Designing a minibinder against a DUF4440 domain protein

The binder covers a patch of the target where an oily, proline-containing loop lies between a helix bearing acidic side chains and the edge of a sheet. The target is a DUF4440 domain-containing protein from Hyphomicrobiales, possibly just one domain of it, and the binder is a 63-residue chain with three helices. All structures and binding outcomes here are computational estimates, and none has been measured.

Target sequence: MTSKTDFWDLEKHFWTDGPGFYRDNMSRNAIMVFPAPVGLLSGQEIIDGIDDAPGWDDIEFEDRRKLEHGKFTVLSYRAGGRRTDGDSYSALCSTSYYKEGGRWKLFSHQQAVA

Starting binder: LEGLSAEEIIRIMEILFKEYRKAKRKGDPKAKEIKEILDIMADYLVKKDPKYKQEVNNLRGFQ

Backbone model:
């Protein structure tokens, strides 16, 4: 009787929320790829890197695509946003989710600045 | 910094960011010093080559 997951709402929370959200909604061994100098992060390194206030005032997803297959869901999108200091950011992104124990957990995430 | 290429600056920043994360996890006050150095290098990187503005914006989300 579970409602269908709104993956785009889930994705936005990963951009705007602090480490508690990651702890609850990210796979233990998730991997992420960021532009240098941040680079490659995995598992606890990701959570350790997340600020309690990530500093994004406005995040929008453009060119959104979703692929669902069994226990896998993959998103691709262009992220566009502003930091609290007014600087803008734009990146092409992908995120994969894997369903574990009835819950969707972030499994991988990549950003390529654009 | 004036003698370094943007690529060299980025490689040094990668090393410093890794050390920053280690210090931050331990609660080591050195983390603040490393962050200050990273901020200076980030500002210089963007001045040297503005195409790196977005990489710097991404980095600042992790400090």
């Amino acid at each position: 009787m579970t409602s269908k997951t709104d993956f785009w709402d889930l994705e936005k929370h990963f951009w705007t929320d602090g480490p508690g959200f990651y702890r609850d909604n990210m796979s233990r061994n998730a991997i992420m790829v960021f532009p240098a100098p941040v680079g490659l992060l995995s598992g606890q390194e990701i959570i350790d890197g997340i600020d309690d206030a990530p500093g994004w005032d406005d995040i929008e997803f453009e060119d959104r695509r979703k692929l669902e297959h069994g226990k896998f869901t993959v998103l691709s999108y262009r992220a566009g946003g502003r930091r609290t200091d007014g600087d803008s950011y734009s990146a092409l992104c992908s995120t994969s989710y894997y369903k574990e124990g009835g819950r969707w957990k972030l499994f991988s995430h990549q950003q390529a600045v654009a | 910094l004036e003698g370094l290429s943007a690529e060299e600056i980025i490689r040094i920043m990668e090393i410093l960011f890794k050390e920053y994360r280690k210090a931050k996890r331990k609660g080591d006050p050195k983390a603040k010093e490393i962050k200050e150095i990273l901020d200076i290098m980030a500002d210089y990187l963007v001045k040297k080559d503005p195409k790196y503005k977005q990489e710097v914006n991404n980095l600042r989300g992790f400090q």

At the start, binder M13, E14 and F17 in helix 1 lie against the target's A36–V38 loop, while binder R21 and R25 form salt bridges with target E45 and D48. From helix 3, binder L59 and F62 touch that same loop, and K53, Q54, N57 and N58 meet the sheet. Every mutation is in the binder, and each design is compared with the best so far, the working design.

1. Q: What follows from I10->V/L59->T/G61->D? A: A large predicted loss. No reliable placement of the binder emerges, so the new contacts are unknown. Binder L59 had rested on target P37 and V38, while I10 and G61 only grazed the target. A smaller, polar threonine may suit that oily spot poorly, and an aspartate at 61 may be repelled by target D51, but the causes cannot be separated. The starting binder stays.

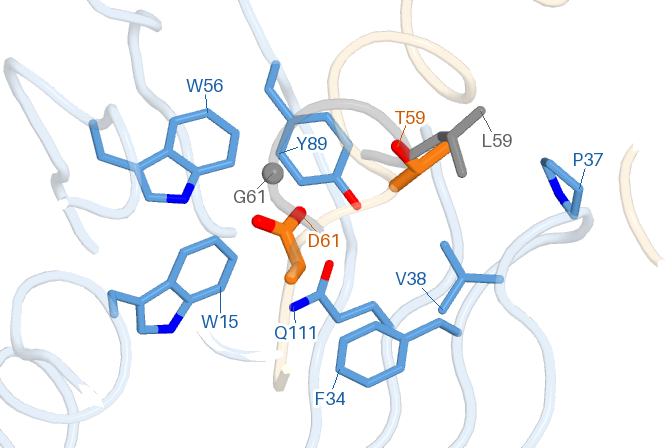
G61->D and L59->T laid onto the earlier design's pose near target F34, P37, V38 and W56, with old side chains gray, new ones orange and target residues blue. Only one of the repeated predictions is pictured each time, with dashes for its possible hydrogen bonds; the discussion ignores those that don't recur across predictions.

2. Q: How does N58->L in helix 3 fare? A: It is predicted to improve binding. The asparagine touched only target Y89, whereas leucine also reaches F34, P35 and V38. Putting a hydrocarbon in this nonpolar hollow probably outweighs the contacts that binder Q54 and N57 lose with target S90 and R83. This becomes the working design.

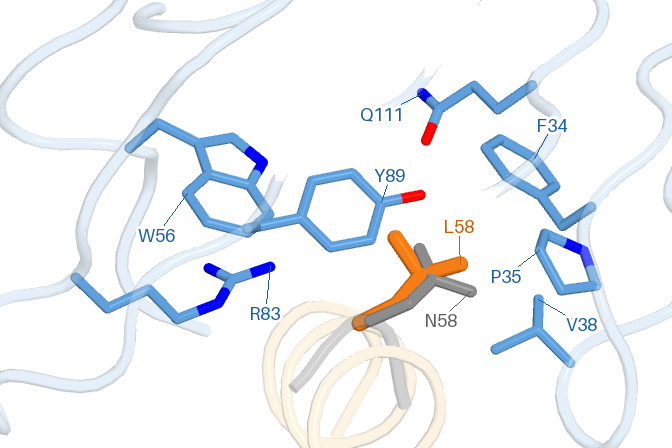
N58->L among target F34, P35, V38 and Y89.

3. Q: And Q63->I, at the end of the chain? A: The modelled interaction gets stronger. Either residue merely brushes target D52. Elsewhere, binder Y20 gains a hydrogen bond to target D52, and binder R25 loses its salt bridge with target D48. These contacts offer no clear explanation, but I63 is carried forward.

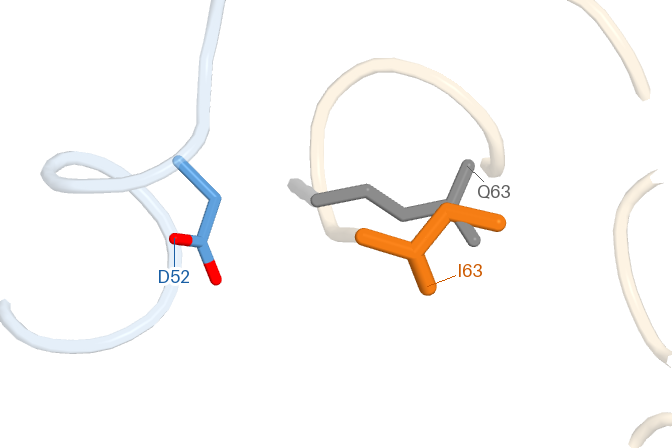
Q63->I beside target D52.

4. Q: What does K53->E/E55->I/N57->E do? A: It is predicted to impair binding. Binder K53 had a salt bridge with target D87, and N57 hydrogen-bonded to the backbone of target D87 and S88. Both new glutamates put negative charge near D87 instead. Isoleucine at 55 adds target P35 to the existing V113 contact, but lost bonds and repulsion plausibly dominate. The mutations are dropped.

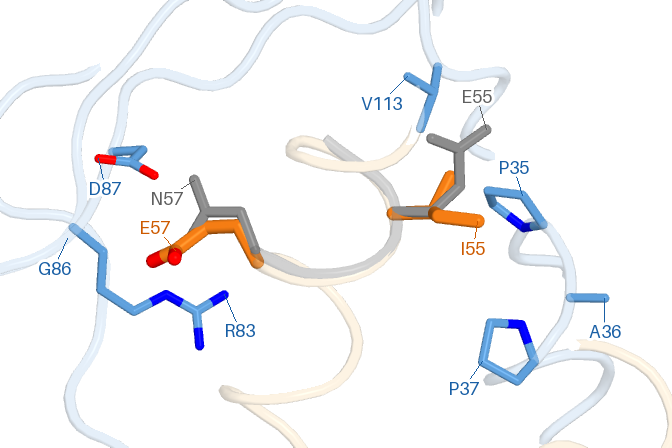
N57->E and E55->I with target P35, G86, D87 and V113.

5. Q: What about E14->M/K24->F in helix 1? A: This design is predicted to bind worse. Methionine touches target A36 and P37 just as the glutamate did. Phenylalanine trades the lysine's salt bridge with target D52 for plain contact with D48 and D52, and the hydrogen bond from binder Y20 disappears. An oily ring is probably a poor partner for these acids. Neither mutation is kept.

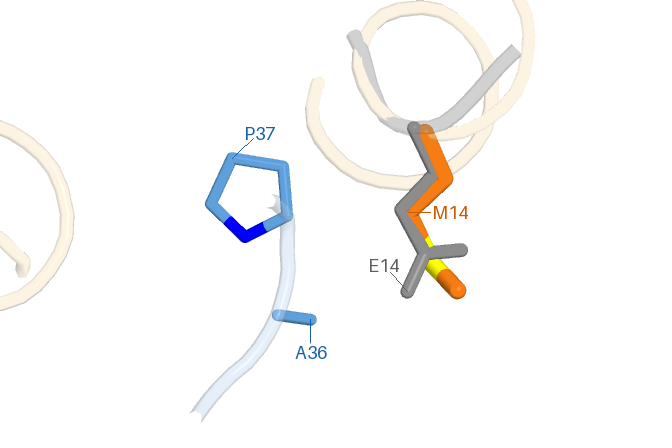
E14->M against target A36 and P37.

6. Q: Where does L59->A/F62->W lead? A: To a predicted loss. Alanine still touches target P37 but no longer reaches V38. Tryptophan keeps the phenylalanine's contacts with target F34, V38, L41 and G49 and adds I50, while binder F17 shifts from target V38 to P37. The pair may leave a gap at one site and crowd the other. The working design stands.

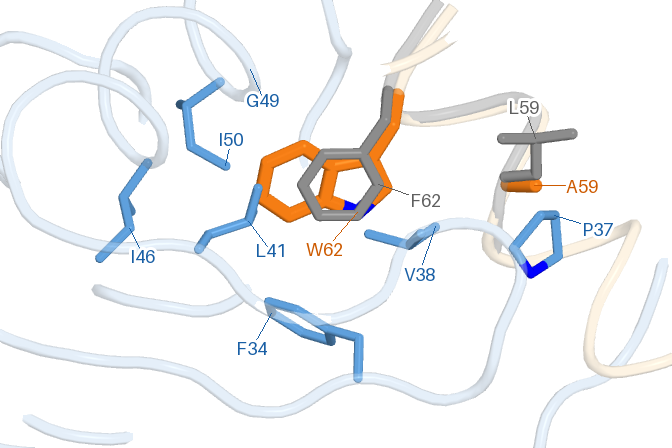
F62->W and L59->A with target F34, P37, V38, L41 and I50.

7. Q: What comes of R21->L/E55->N? A: The pair is predicted to improve binding. Binder R21 gives up target L41 and its salt bridge with E45, and the leucine settles against target D48. Binder K18 takes over the E45 bridge and hydrogen-bonds to the backbone of target L40. Asparagine at 55 exchanges contact with target V113 for a hydrogen bond to the A36 backbone. The new bonds may outweigh a few contacts lost elsewhere, though neither mutation can be credited alone. Both are carried forward.

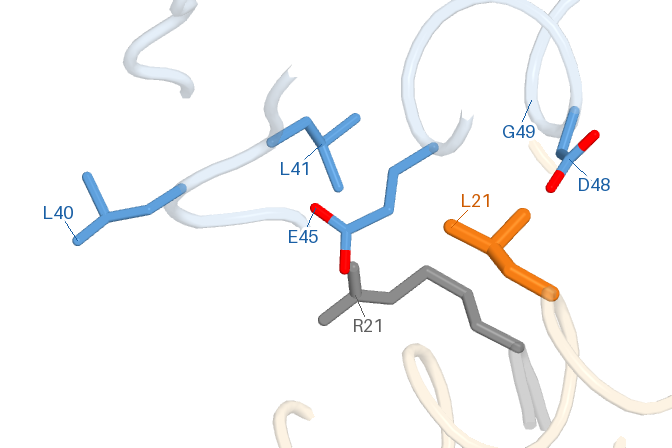
R21->L near target L41, E45 and D48.

8. Q: How does I10->L/K18->Q/D28->S compare? A: Predicted binding is about the same. Glutamine loses the lysine's bonds to target L40 and E45. Leucine at 10 makes firmer contact with target A36 and P37, binder F62 regains target L41, and position 28 has no lasting contact either way. Better packing may offset the lost bonds, or those bonds may matter little. The working design is unchanged.

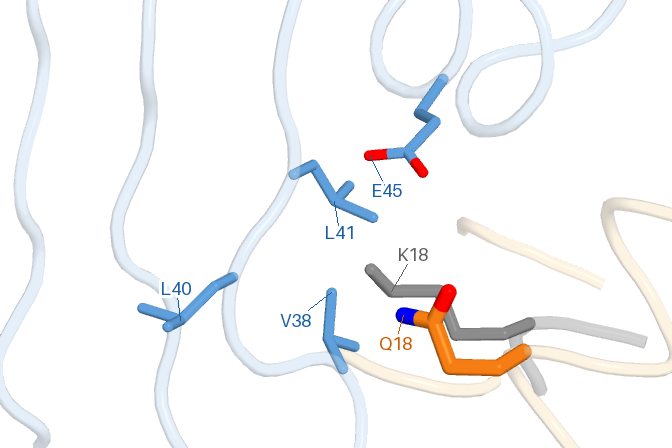
K18->Q near target V38, L40, L41 and E45.

9. Q: What happens with L58->F? A: The modelled interaction gets weaker. The ring keeps all the leucine's partners and adds target W56 and Q111, but binder Q54 loses target Y89 and binder F62 loses target F34. The hollow seems to favor a medium-sized nonpolar side chain, with a larger one displacing its neighbours. Leucine stays.

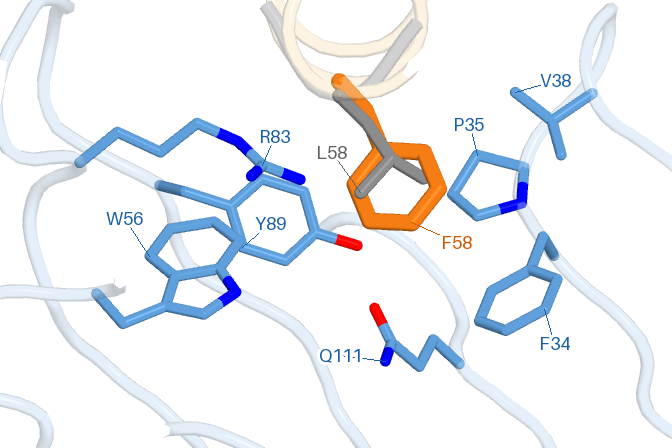
L58->F among target F34, P35, V38, W56, Y89 and Q111.

10. Q: Does A42->G in helix 2 matter? A: Predicted binding hardly changes. Neither residue has a sustained contact with the target. Glycine generally destabilizes helices, but no cost shows here. The mutation is not adopted.

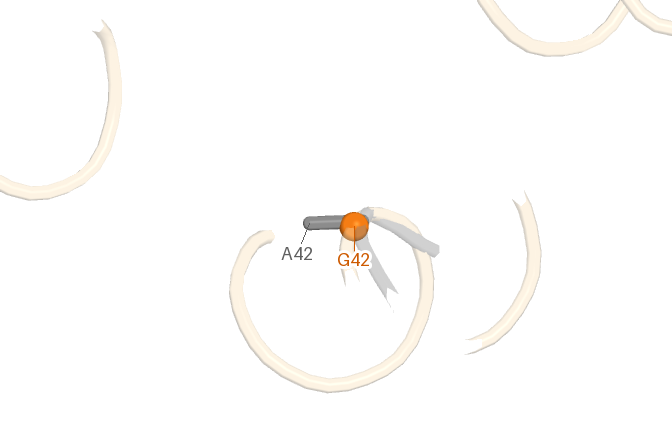
A42->G, with no target residue close enough to be drawn.

11. Q: What is the effect of Y20->H/M41->L/G61->S? A: A predicted gain. Binder positions 20 and 41 hold no consistent target contact before or after. Glycine at 61 only skimmed target R83, whereas serine lies against target G55 and W56 and forms a backbone-to-backbone hydrogen bond with G55. Binder K24 also gains hydrogen bonds to the backbone of target G49 and D51. A closer fit along this stretch is a plausible reason, though no mutation is isolated. All three enter the working design.

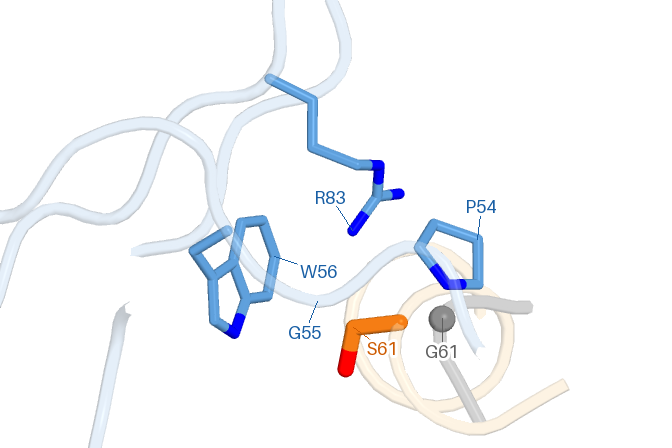
G61->S beside target P54, G55, W56 and R83.

12. Q: How does L59->V/F62->W/I63->V turn out? A: It is predicted to bind much worse. Valine at 59 retains target P37 and V38, tryptophan adds target L41 and I50, and position 63 loses its faint contacts. Meanwhile, hydrogen bonds from binder K24, N57 and S61 to target G49, R83 and G55 vanish. As in design 6, the bigger ring may disturb how the helices sit. The set is discarded.

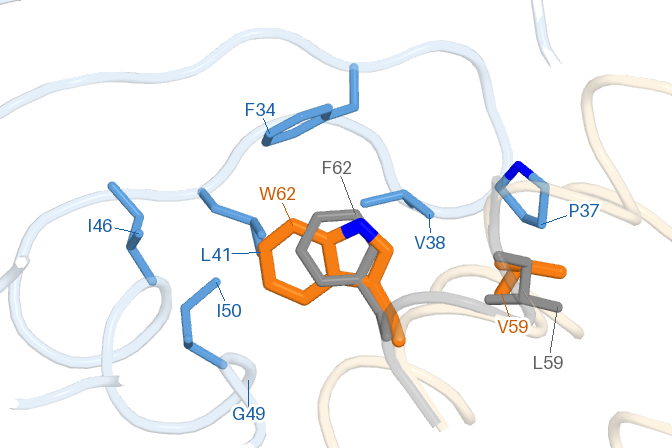
F62->W and L59->V with target F34, P37, V38, L41 and I50.

13. Q: And E14->D/L21->E/F62->Y? A: The modelled interaction gets far weaker. The shorter aspartate scarcely reaches target P37. Glutamate at 21 moves from target D48 to G49, bonding to its backbone, and binder K18 loses its bonds to target L40 and E45. Tyrosine keeps target G49 but loses F34 and V38. A hydroxyl in an oily site and an acid beside an acidic helix could both contribute. None is retained.

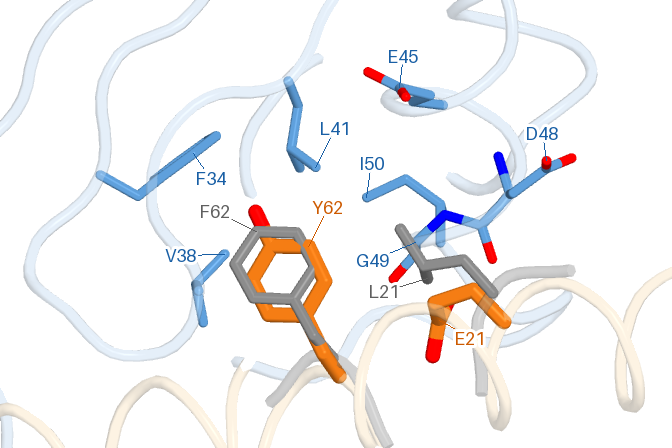
F62->Y and L21->E with target F34, V38, E45, D48 and G49.

14. Q: What does E14->Y/R25->I/F62->A bring? A: A large predicted loss. Tyrosine at 14 shifts from target P37 to V38 and G39, and isoleucine at 25 keeps target D48 but loses Q44. Binder K24 trades backbone bonds to target D48 and D51 for a salt bridge with D51. Alanine at 62 loses all the ring's contacts, and that emptied site is a likely contributor. The working design holds.

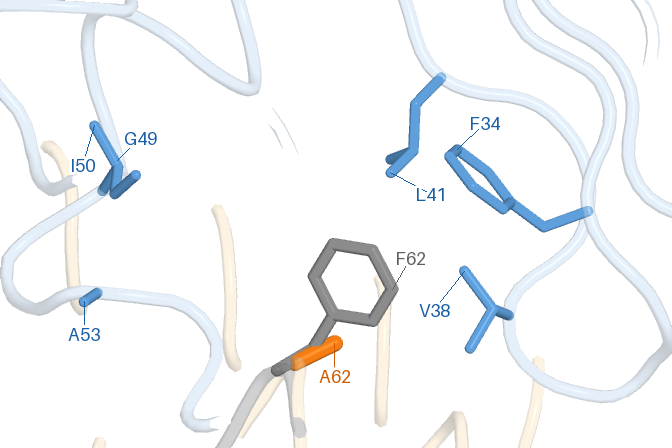
F62->A near target F34, V38, L41 and G49.

15. Q: What does D43->E in helix 2 change? A: Predicted binding stays roughly level. The charge is preserved, and neither residue engages the target. The hydrogen bond between binder S61 and target G55 disappears, suggesting that it is not decisive alone. D43 stays.

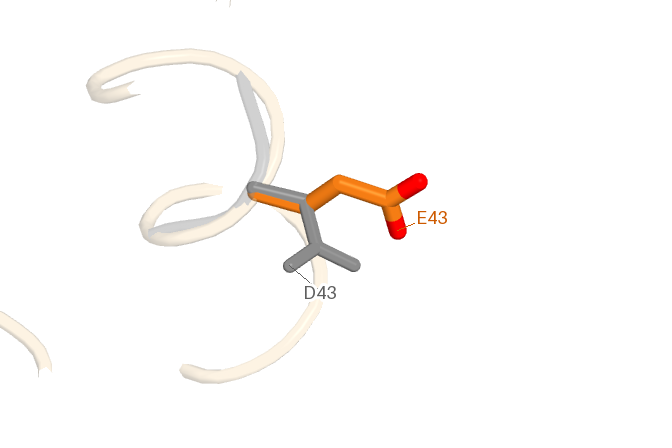
D43->E, with no target residue near enough to be shown.

16. Q: How does L21->K/R60->W fare? A: It is predicted to impair binding. Lysine moves from target D48 to G49 without forming a salt bridge, and tryptophan, like the arginine, only grazes the target. Binder S61 gains a hydrogen bond to target R83, but binder K18 loses its bonds to target L40 and E45, and binder K24 its bond to target D48. A long, charged side chain at 21 may unsettle these neighbours. Both mutations are dropped.

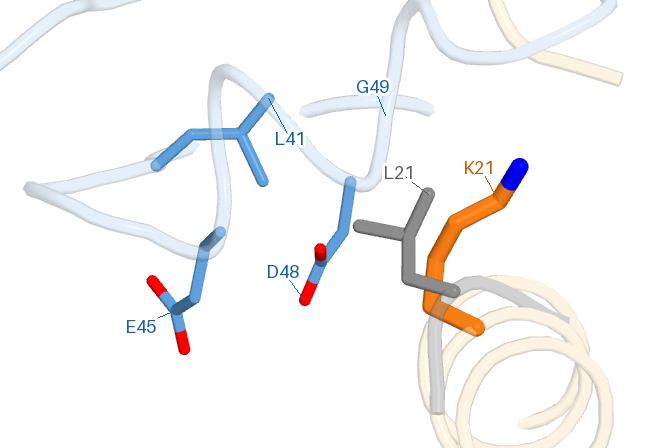
L21->K near target L41, E45, D48 and G49.

Design 11 is the overall best. It carries Y20->H/R21->L/M41->L/E55->N/N58->L/G61->S/Q63->I and is predicted to bind far better than the start, with a confidently modelled interface.

Final binder: LEGLSAEEIIRIMEILFKEHLKAKRKGDPKAKEIKEILDILADYLVKKDPKYKQNVNLLRSFI

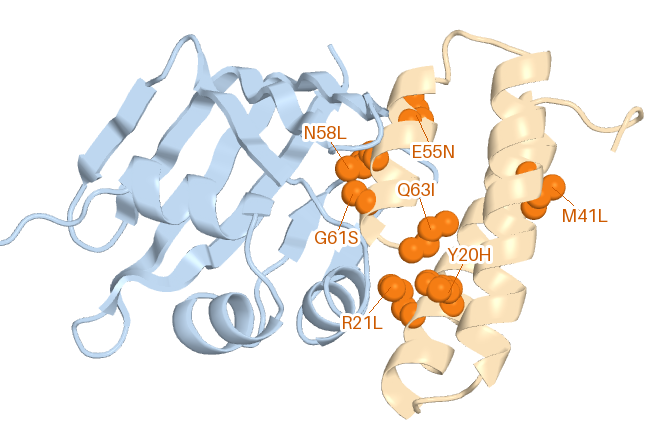
The whole final complex, with the target pale blue, the binder pale orange and the side chains that differ from the start as orange spheres.

What does this target want? The predictions favor nonpolar cover for its F34–V38 loop, supplied by binder M13, F17, L58, L59 and F62. Leucine at 58 has the most direct support, outdoing both asparagine and phenylalanine. Every design that replaces L59 or F62 is predicted to bind worse, although each carries other mutations too.

Around that core, the predictions favor polar groups that meet the target's backbone: binder K24 along target D48–D51, Q54 and N57 at the sheet, N55 at target A36, and a small serine at 61 beside target G55. Leucine at 21 accompanies better predicted binding than the charged residues tried there, while the K18 salt bridge appears replaceable. The modelled results argue against acids near target D87, an oily ring in place of K24, and extra bulk at 58 or 62, where touching more of the target does not bring a predicted gain.